# Designing a minibinder for ribosomal protein bL9

The target is large ribosomal subunit protein bL9 from Alphaproteobacteria.

Target sequence: MDVILLERIAKLGQMGETVKVRDGYARNYLLPTGRALRANAANKARFEAERAVLEARNLERKNEAQKVADVLEGKSFIAVRAAGETGQLYGSVAARDVVEILAAEGFNVGRNQVVLHTPIKTVGLHNVELHLHAEVEITIELNVARTKEEAERQAKGEDLTSADAIYGVDEDALRPEDFFNPDADYDLDDETEEAPEASEEAGEDEDK

Starting binder: GEYLYYEIEAEDSKDLIEEVREVFGHQEIVDSFFYELYYENDYDPEEEEYIFVFEALGYSYKVRLRRR

The predicted pose of the binder on its target:
Amino acid sequence: MDVILLERIAKLGQMGETVKVRDGYARNYLLPTGRALRANAANKARFEAERAVLEARNLERKNEAQKVADVLEGKSFIAVRAAGETGQLYGSVAARDVVEILAAEGFNVGRNQVVLHTPIKTVGLHNVELHLHAEVEITIELNVARTKEEAERQAKGEDLTSADAIYGVDEDALRPEDFFNPDADYDLDDETEEAPEASEEAGEDEDK
Amino acid sequence: GEYLYYEIEAEDSKDLIEEVREVFGHQEIVDSFFYELYYENDYDPEEEEYIFVFEALGYSYKVRLRRR
């Protein structure tokens, strides 16, 4: 089935392009969601008649997003959460929590605009990416701490996730149990500051 | 190579769109989900259960889809 894209769609194309897709994809997703029209003479004429409006609407959305981005870019937000002495949160900070934190500061950001693939589970300074529009992407900082005083210390560069906080030992030795967390996100092999990088990464994944 | 694991339950294709939007949020992830499901795999909506993998924004997702 040939369809006209009403907006940019990843892996398919840009607004106004006619693309050939499987019938199931068009009937079950593209057409019902209004992401595309069937490519016939009437719909081509309809699209061309509305092109200027669609383009103006997209530009207006981009400009509104840019205004928010100009204020938000690089800002730091404090999130006070309960955590253990090693800095591990008893819960987590998910995309919806980021939305709520931003709303409390007067910023209306949709959950679909927050790029947080895995919940935050530790205290510290975390970068969170916001896609306010397809062409407007910024990064904010989320300062997760047990208290506001601790957040201020973290902003000054103190690391509150050290294993030393539990045992007074600095041997990094708390190797993660690589399989204790099947959450599908344990790209942990190197982020624990173990010094084993030479064996895992050097020979393998960059040969592609 | 690690997967983010999801289980999604929906009554029909329209309900599935809403569920996927609620679960993933980000439009590019939602688009990639349905691209893999319908374009690459030609998913039959009559199937009771379907397991597939898709990639979006540098992450790999493994989904168990069940018909309610």

All structures and outcomes here are computed predictions, not measurements.

## Trial 1

What follows from Glu22→Gln + His26→Asn + Tyr39→Gln in the binder? Glu22 makes a backbone hydrogen bond to target Arg111, His26 touches target Val115 and His131, and Tyr39 meets target Val21, Arg22 and Tyr25.

Prediction: The variant comes out ahead and becomes the template. Gln39 keeps its neighbours and adds a hydrogen bond to the target's Arg22 backbone, Asn26 bonds to the target's Asn112 backbone, and Gln22 only grazes Arg111. Amides suit exposed backbone, which may explain the shared gain.

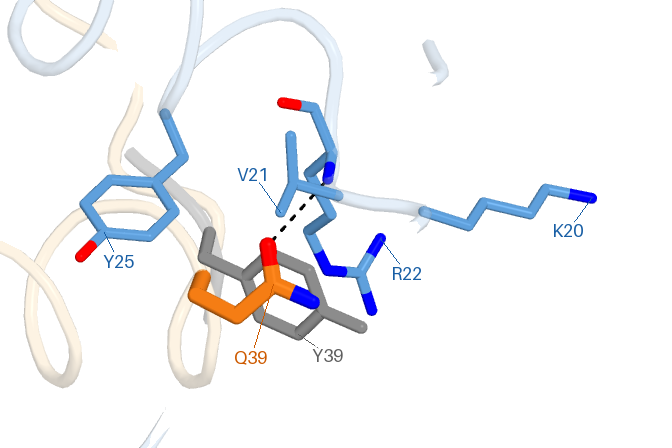
Tyr39→Gln, old side chain gray and new orange, with target Lys20, Val21, Arg22 and Tyr25 in blue. Here and below, any dashes link polar atoms that lie close in one sampled model; the text counts only contacts that most of the models share.

## Trial 2

How does Leu4→Ile + Glu55→Trp + Ala56→Val fare? These strand residues respectively touch target Thr118, hydrogen-bond to Lys11 through the backbone, and graze His117.

Prediction: It comes out level, so the template stays. Ile4 adds target His117, and Trp55 keeps the backbone bond, which needs no particular side chain.

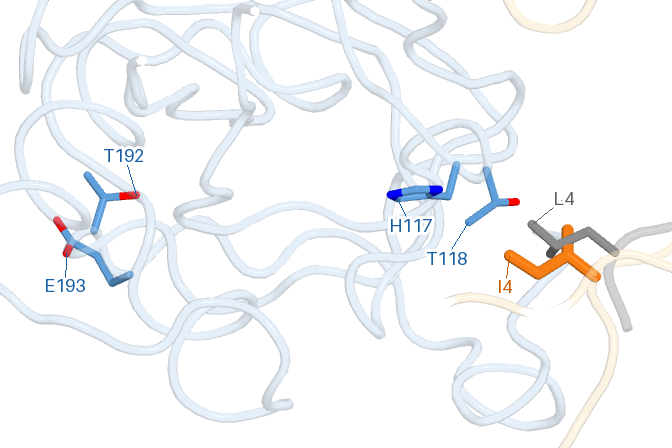
Leu4→Ile beside target His117 and Thr118.

## Trial 3

What about Gly1→Gln + Tyr6→Phe + Gln39→Asn? Gly1 has no steady partner, Tyr6 brushes target His117, and Gln39, on helix 2, hydrogen-bonds twice to target Arg22.

Prediction: Nothing is gained or lost overall. Gln1 and Phe6 make no steady contact. Asn39 loses target Val21 but keeps both bonds, so a shorter amide seems adequate.

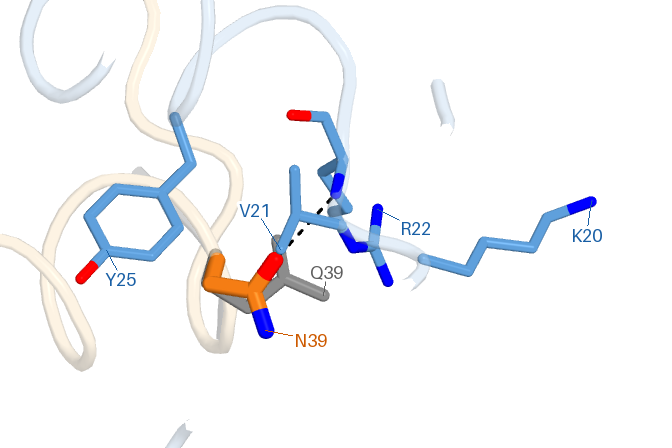
Gln39→Asn with target Val21, Arg22 and Tyr25.

## Trial 4

Where does Ser32→Glu + Gln39→His + Tyr59→Glu land? Ser32 grazes target Lys11, Gln39 holds target Arg22, and Tyr59 rests on target His117.

Prediction: It comes out behind. The binder shifts, Glu59 leaves His117, and Glu32 forms a salt bridge with Lys11. His39 lacks the bond to Arg22's backbone, possibly a cost the new bridge cannot repay.

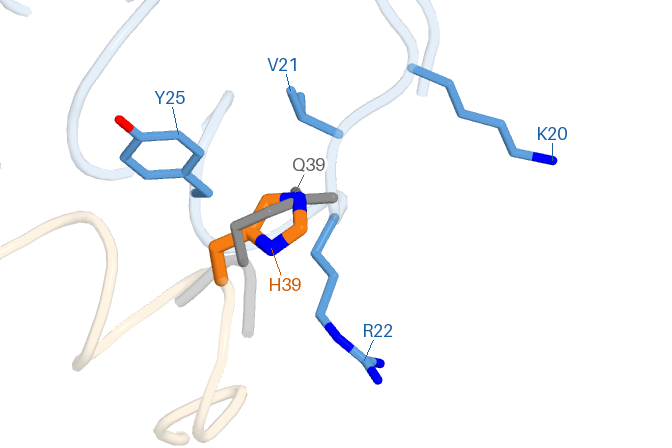
Gln39→His with target Val21, Arg22 and Tyr25.

## Trial 5

What does Gly1→Tyr + Asp31→Ile + Phe34→Trp do? Gly1 is free. On helix 2, Asp31 hydrogen-bonds to target Tyr29 and pairs with target Arg35, while Phe34 lies against Tyr29.

Prediction: This variant falls far behind, and no reliable complex emerges. Isoleucine can make neither of the aspartate's polar interactions, and tryptophan may crowd Tyr29.

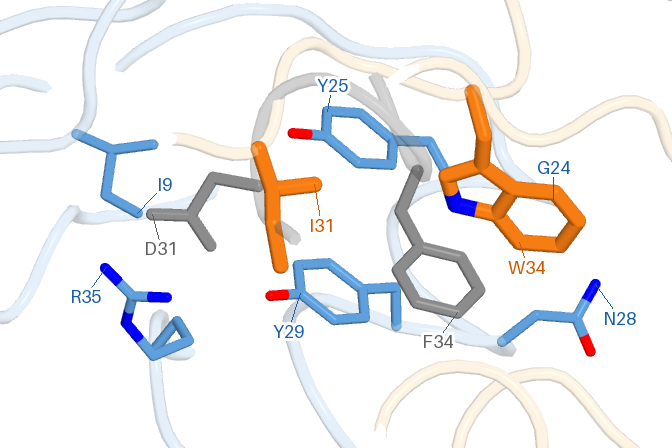
Asp31→Ile + Phe34→Trp laid onto the earlier pose, near target Tyr29 and Arg35.

## Trial 6

And Val30→Ile + Leu57→Phe + Tyr61→Phe? Val30 touches target Tyr29, loop residue Leu57 covers target Val115, His117 and His131, and Tyr61 hydrogen-bonds to His117.

Prediction: The two designs come out even. In a shifted pose, Ile30 keeps Tyr29, Phe57 keeps only His131, and Phe61 has no steady partner. The His117 contacts look dispensable.

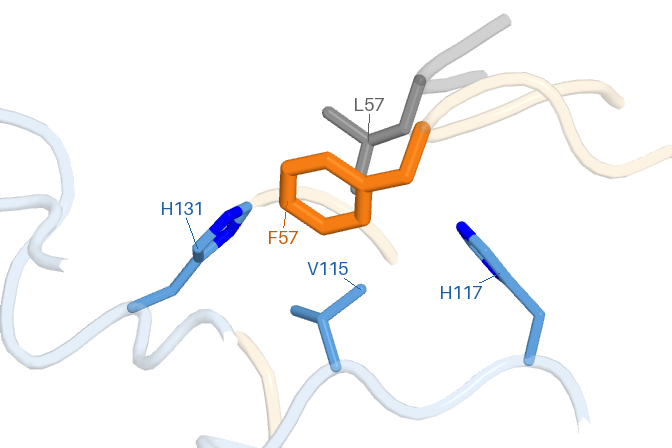
Leu57→Phe with target Val115, His117 and His131.

## Trial 7

What comes of Tyr38→Glu + Glu55→Asp + Leu57→Met? Tyr38, on helix 2, nestles against target Gly24, Tyr25, Asn28 and Tyr29. Glu55 bonds to target Lys11, and Leu57 sits by target His117.

Prediction: The variant comes out behind. As the binder shifts, Glu38 hydrogen-bonds to Asn28 but loses Tyr29, Asp55 only brushes Lys11, and Met57 disengages. A carboxylate is probably a poor substitute for a broad ring here.

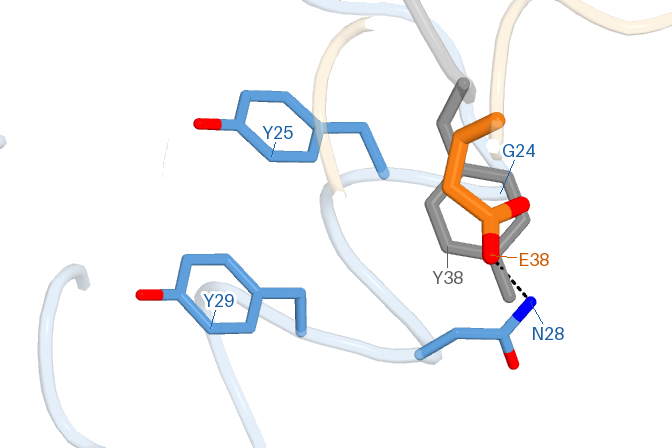
Tyr38→Glu with target Gly24, Tyr25, Asn28 and Tyr29.

## Trial 8

How about Glu2→Met + Phe34→Arg + Gln39→Glu? Glu2 has no steady contact, Phe34 leans on target Tyr29, and Gln39 bonds to target Arg22.

Prediction: It lands far behind, with no dependable placement of the binder. Arg34 may put charge where a ring is preferred, and glutamate lacks the amide that can donate a hydrogen bond to backbone.

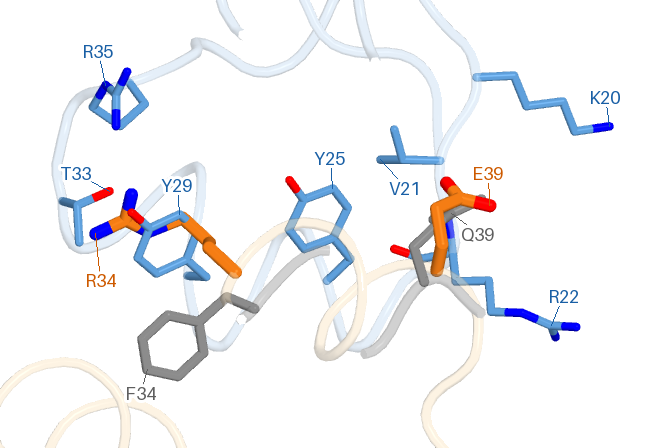
Gln39→Glu + Phe34→Arg laid onto the earlier pose, near target Arg22, Tyr25 and Tyr29.

## Trial 9

What happens with Glu2→Asp + Glu55→Arg + Tyr59→Trp? Glu2 is free, Glu55's backbone bonds to target Lys11, and Tyr59 touches target His117.

Prediction: It comes out about level, though the pose moves. Arg55 keeps the backbone bond despite its reversed charge, and Trp59 adds a hydrogen bond to His117, apparently to little effect.

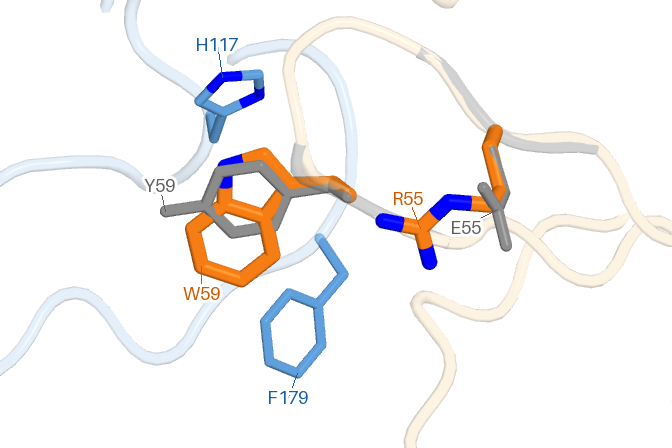
Tyr59→Trp + Glu55→Arg, old binder laid onto the new pose, with target His117 and Phe179.

## Trial 10

Where does Asn26→Arg + Phe34→Ile + Tyr59→Phe end up? Loop residue Asn26 meets target Asn112 and Val115, Phe34 meets target Tyr29, and Tyr59 meets target His117.

Prediction: It ends far behind the template. Arg26 merely brushes target His131, and Phe59 disengages. Ile34 touches target Tyr25 and Tyr29, but binder Val30 and Tyr38 lose Tyr29. A branched side chain may disturb this cluster, though Arg26 could also contribute.

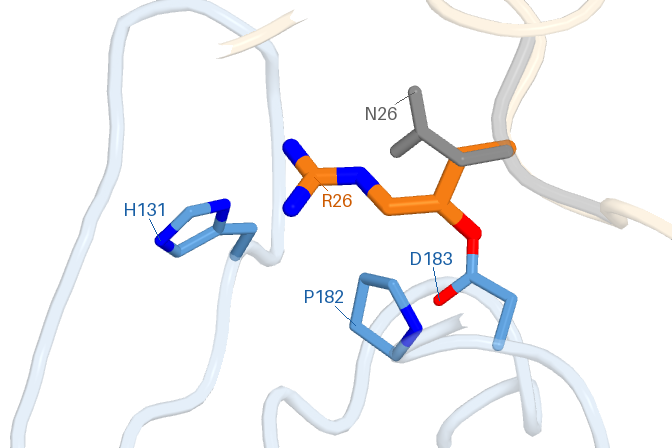
Asn26→Arg, old binder laid onto the new pose, with target His131, Pro182 and Asp183.

## Trial 11

What of Phe34→Met + Tyr38→Phe + Pro45→Asn? Phe34 and Tyr38 both touch target Tyr29, and loop residue Pro45 grazes target Asn28.

Prediction: The mutations leave the design behind. In a shifted pose, Met34 keeps Tyr29, Phe38 loses it, Asn45 is free, and binder Gln39 sheds several contacts. The Phe34 ring or the Tyr38 hydroxyl may help seat helix 2.

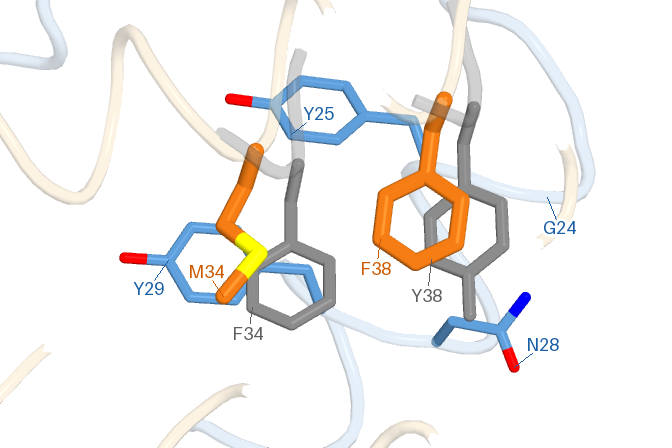
Tyr38→Phe + Phe34→Met with target Tyr25, Asn28 and Tyr29.

## Trial 12

What does Gly1→Lys + Phe34→Tyr + Leu57→Gln bring? Gly1 is free, Phe34 touches target Tyr29, and Leu57 spans target Val115, His117 and His131.

Prediction: Neither design pulls ahead. Gln57 hydrogen-bonds to His117, and Tyr34 keeps Tyr29, although binder Ile17 and Tyr38 lose it. A six-membered aromatic ring seems to suit position 34.

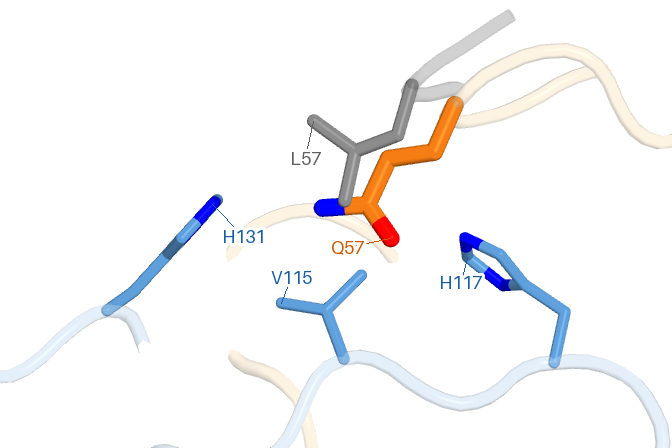
Leu57→Gln with target Val115, His117 and His131.

## Trial 13

How does Gly1→Asn + Tyr6→His + Tyr59→Gln compare? Gly1 has no partner, while Tyr6 brushes target His117 and Tyr59 rests on it.

Prediction: It draws level with the template. Asn1 and His6 make no steady contact, and Gln59 still touches His117, suggesting that no ring is needed at 59.

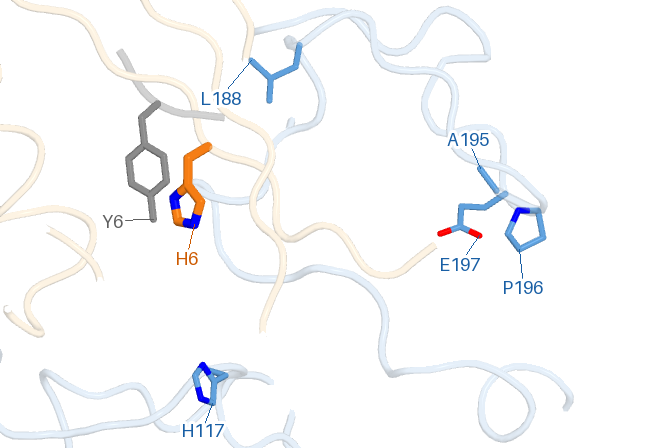
Tyr6→His with target His117, Leu188 and Pro196.

## Trial 14

What follows from Glu28→Asp + Leu57→Asn + Tyr59→Glu? Glu28, on helix 2, lies near the like-charged target Glu137, while Leu57 and Tyr59 touch target His117.

Prediction: This design comes out ahead and is the new template. The binder shifts, and Asn57 and Glu59 lose their target contacts. Asp28 forms a salt bridge with target Arg8 and, like binder Asp31, touches target Ala10. Trading repulsion for attraction plausibly helps, but no mutation is tested alone.

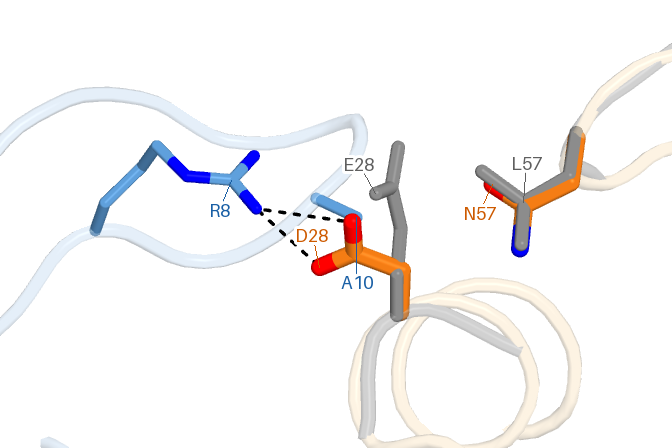
Glu28→Asp + Leu57→Asn, old binder laid onto the new pose, with target Arg8 and Ala10.

## Trial 15

And Arg21→Leu + Gln27→Tyr + Gln39→Arg? Arg21 grazes target Thr33, Gln27 hydrogen-bonds to target Tyr29 and touches target Arg35, and Gln39 holds target Arg22.

Prediction: It drops far behind. The pose shifts, Leu21 is free, Tyr27 loses the Tyr29 bond, and Arg39 retains just one backbone bond to Arg22. Repulsion between these two arginines may add to the losses.

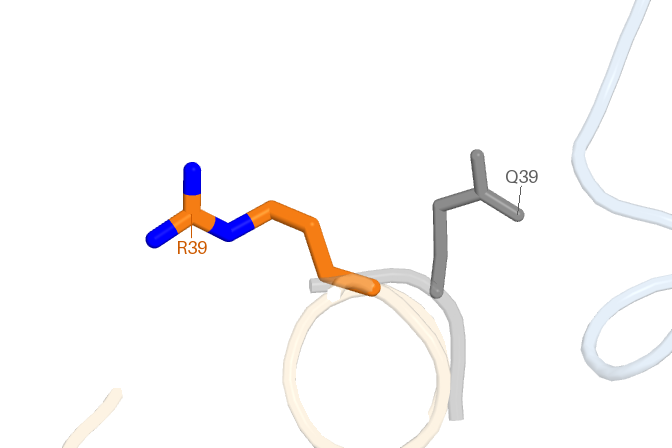
Gln39→Arg, old binder laid onto the new pose, with no target residue close enough to draw.

## Trial 16

What does Ile17→Val + Asp28→Asn + Tyr35→Glu do? Ile17, on helix 1, touches target Tyr29 and Thr33, Asp28 pairs with target Arg8, and Tyr35 lies against target Lys11 and Tyr25.

Prediction: The variant comes out far behind. In a shifted pose, Val17 keeps its partners and Glu35 gains a salt bridge with Lys11, but binder Asn28 disengages. Losing the charge at 28 or the ring at 35 may outweigh that bridge.

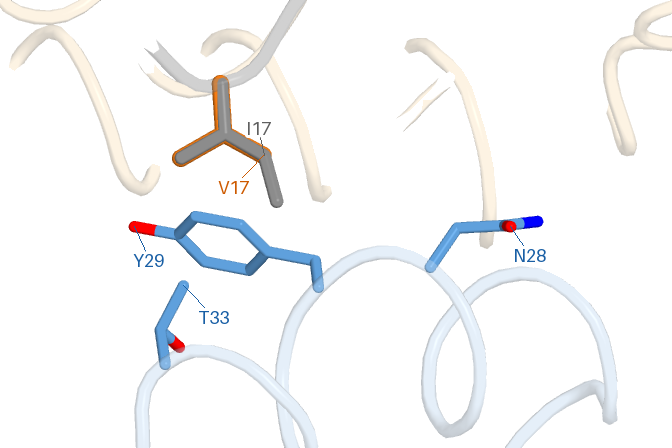
Ile17→Val, old binder laid onto the new pose, with target Asn28, Tyr29 and Thr33.

## What this target wants

The best design comes from trial 14 and carries Glu22→Gln + His26→Asn + Glu28→Asp + Tyr39→Gln + Leu57→Asn + Tyr59→Glu. It comes out far ahead of the start in the prediction, with a confidently modelled interface.

Final binder: GEYLYYEIEAEDSKDLIEEVRQVFGNQDIVDSFFYELYQENDYDPEEEEYIFVFEANGESYKVRLRRR

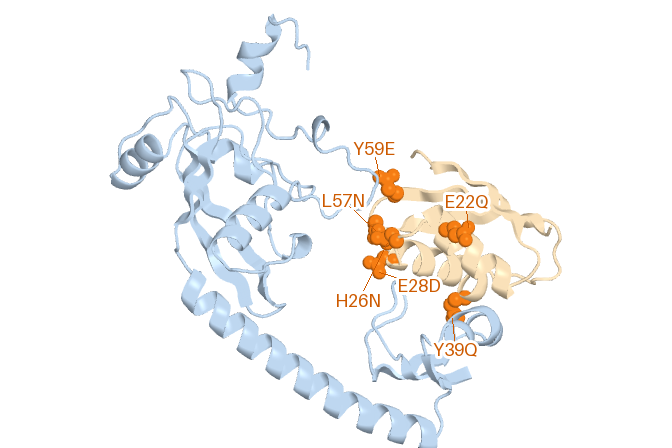
The final complex, target pale blue and binder pale orange, with changed side chains as orange spheres.

The predictions favor an interface carried by binder helix 2, though grouped mutations make each preference an inference. Around the target's Tyr25 and Tyr29, they favor Phe or Tyr at binder position 34 and Tyr at 35 and 38, supported by Ile17 and Val30, with Gln27 hydrogen-bonding to Tyr29. Binder aspartates at 28, 31 and 42 pair with target Arg8, Arg35 and Arg22 respectively. Position 39 suits a neutral amide, Gln or Asn, that bonds to the target's Arg22 backbone.

The predictions disfavor charge at binder position 39, replacing the rings at 34, 35 and 38 with charged or aliphatic side chains, and neutralizing Asp28 or Asp31. Extra contacts with target His117 bring no predicted gain, and the best design does without that patch.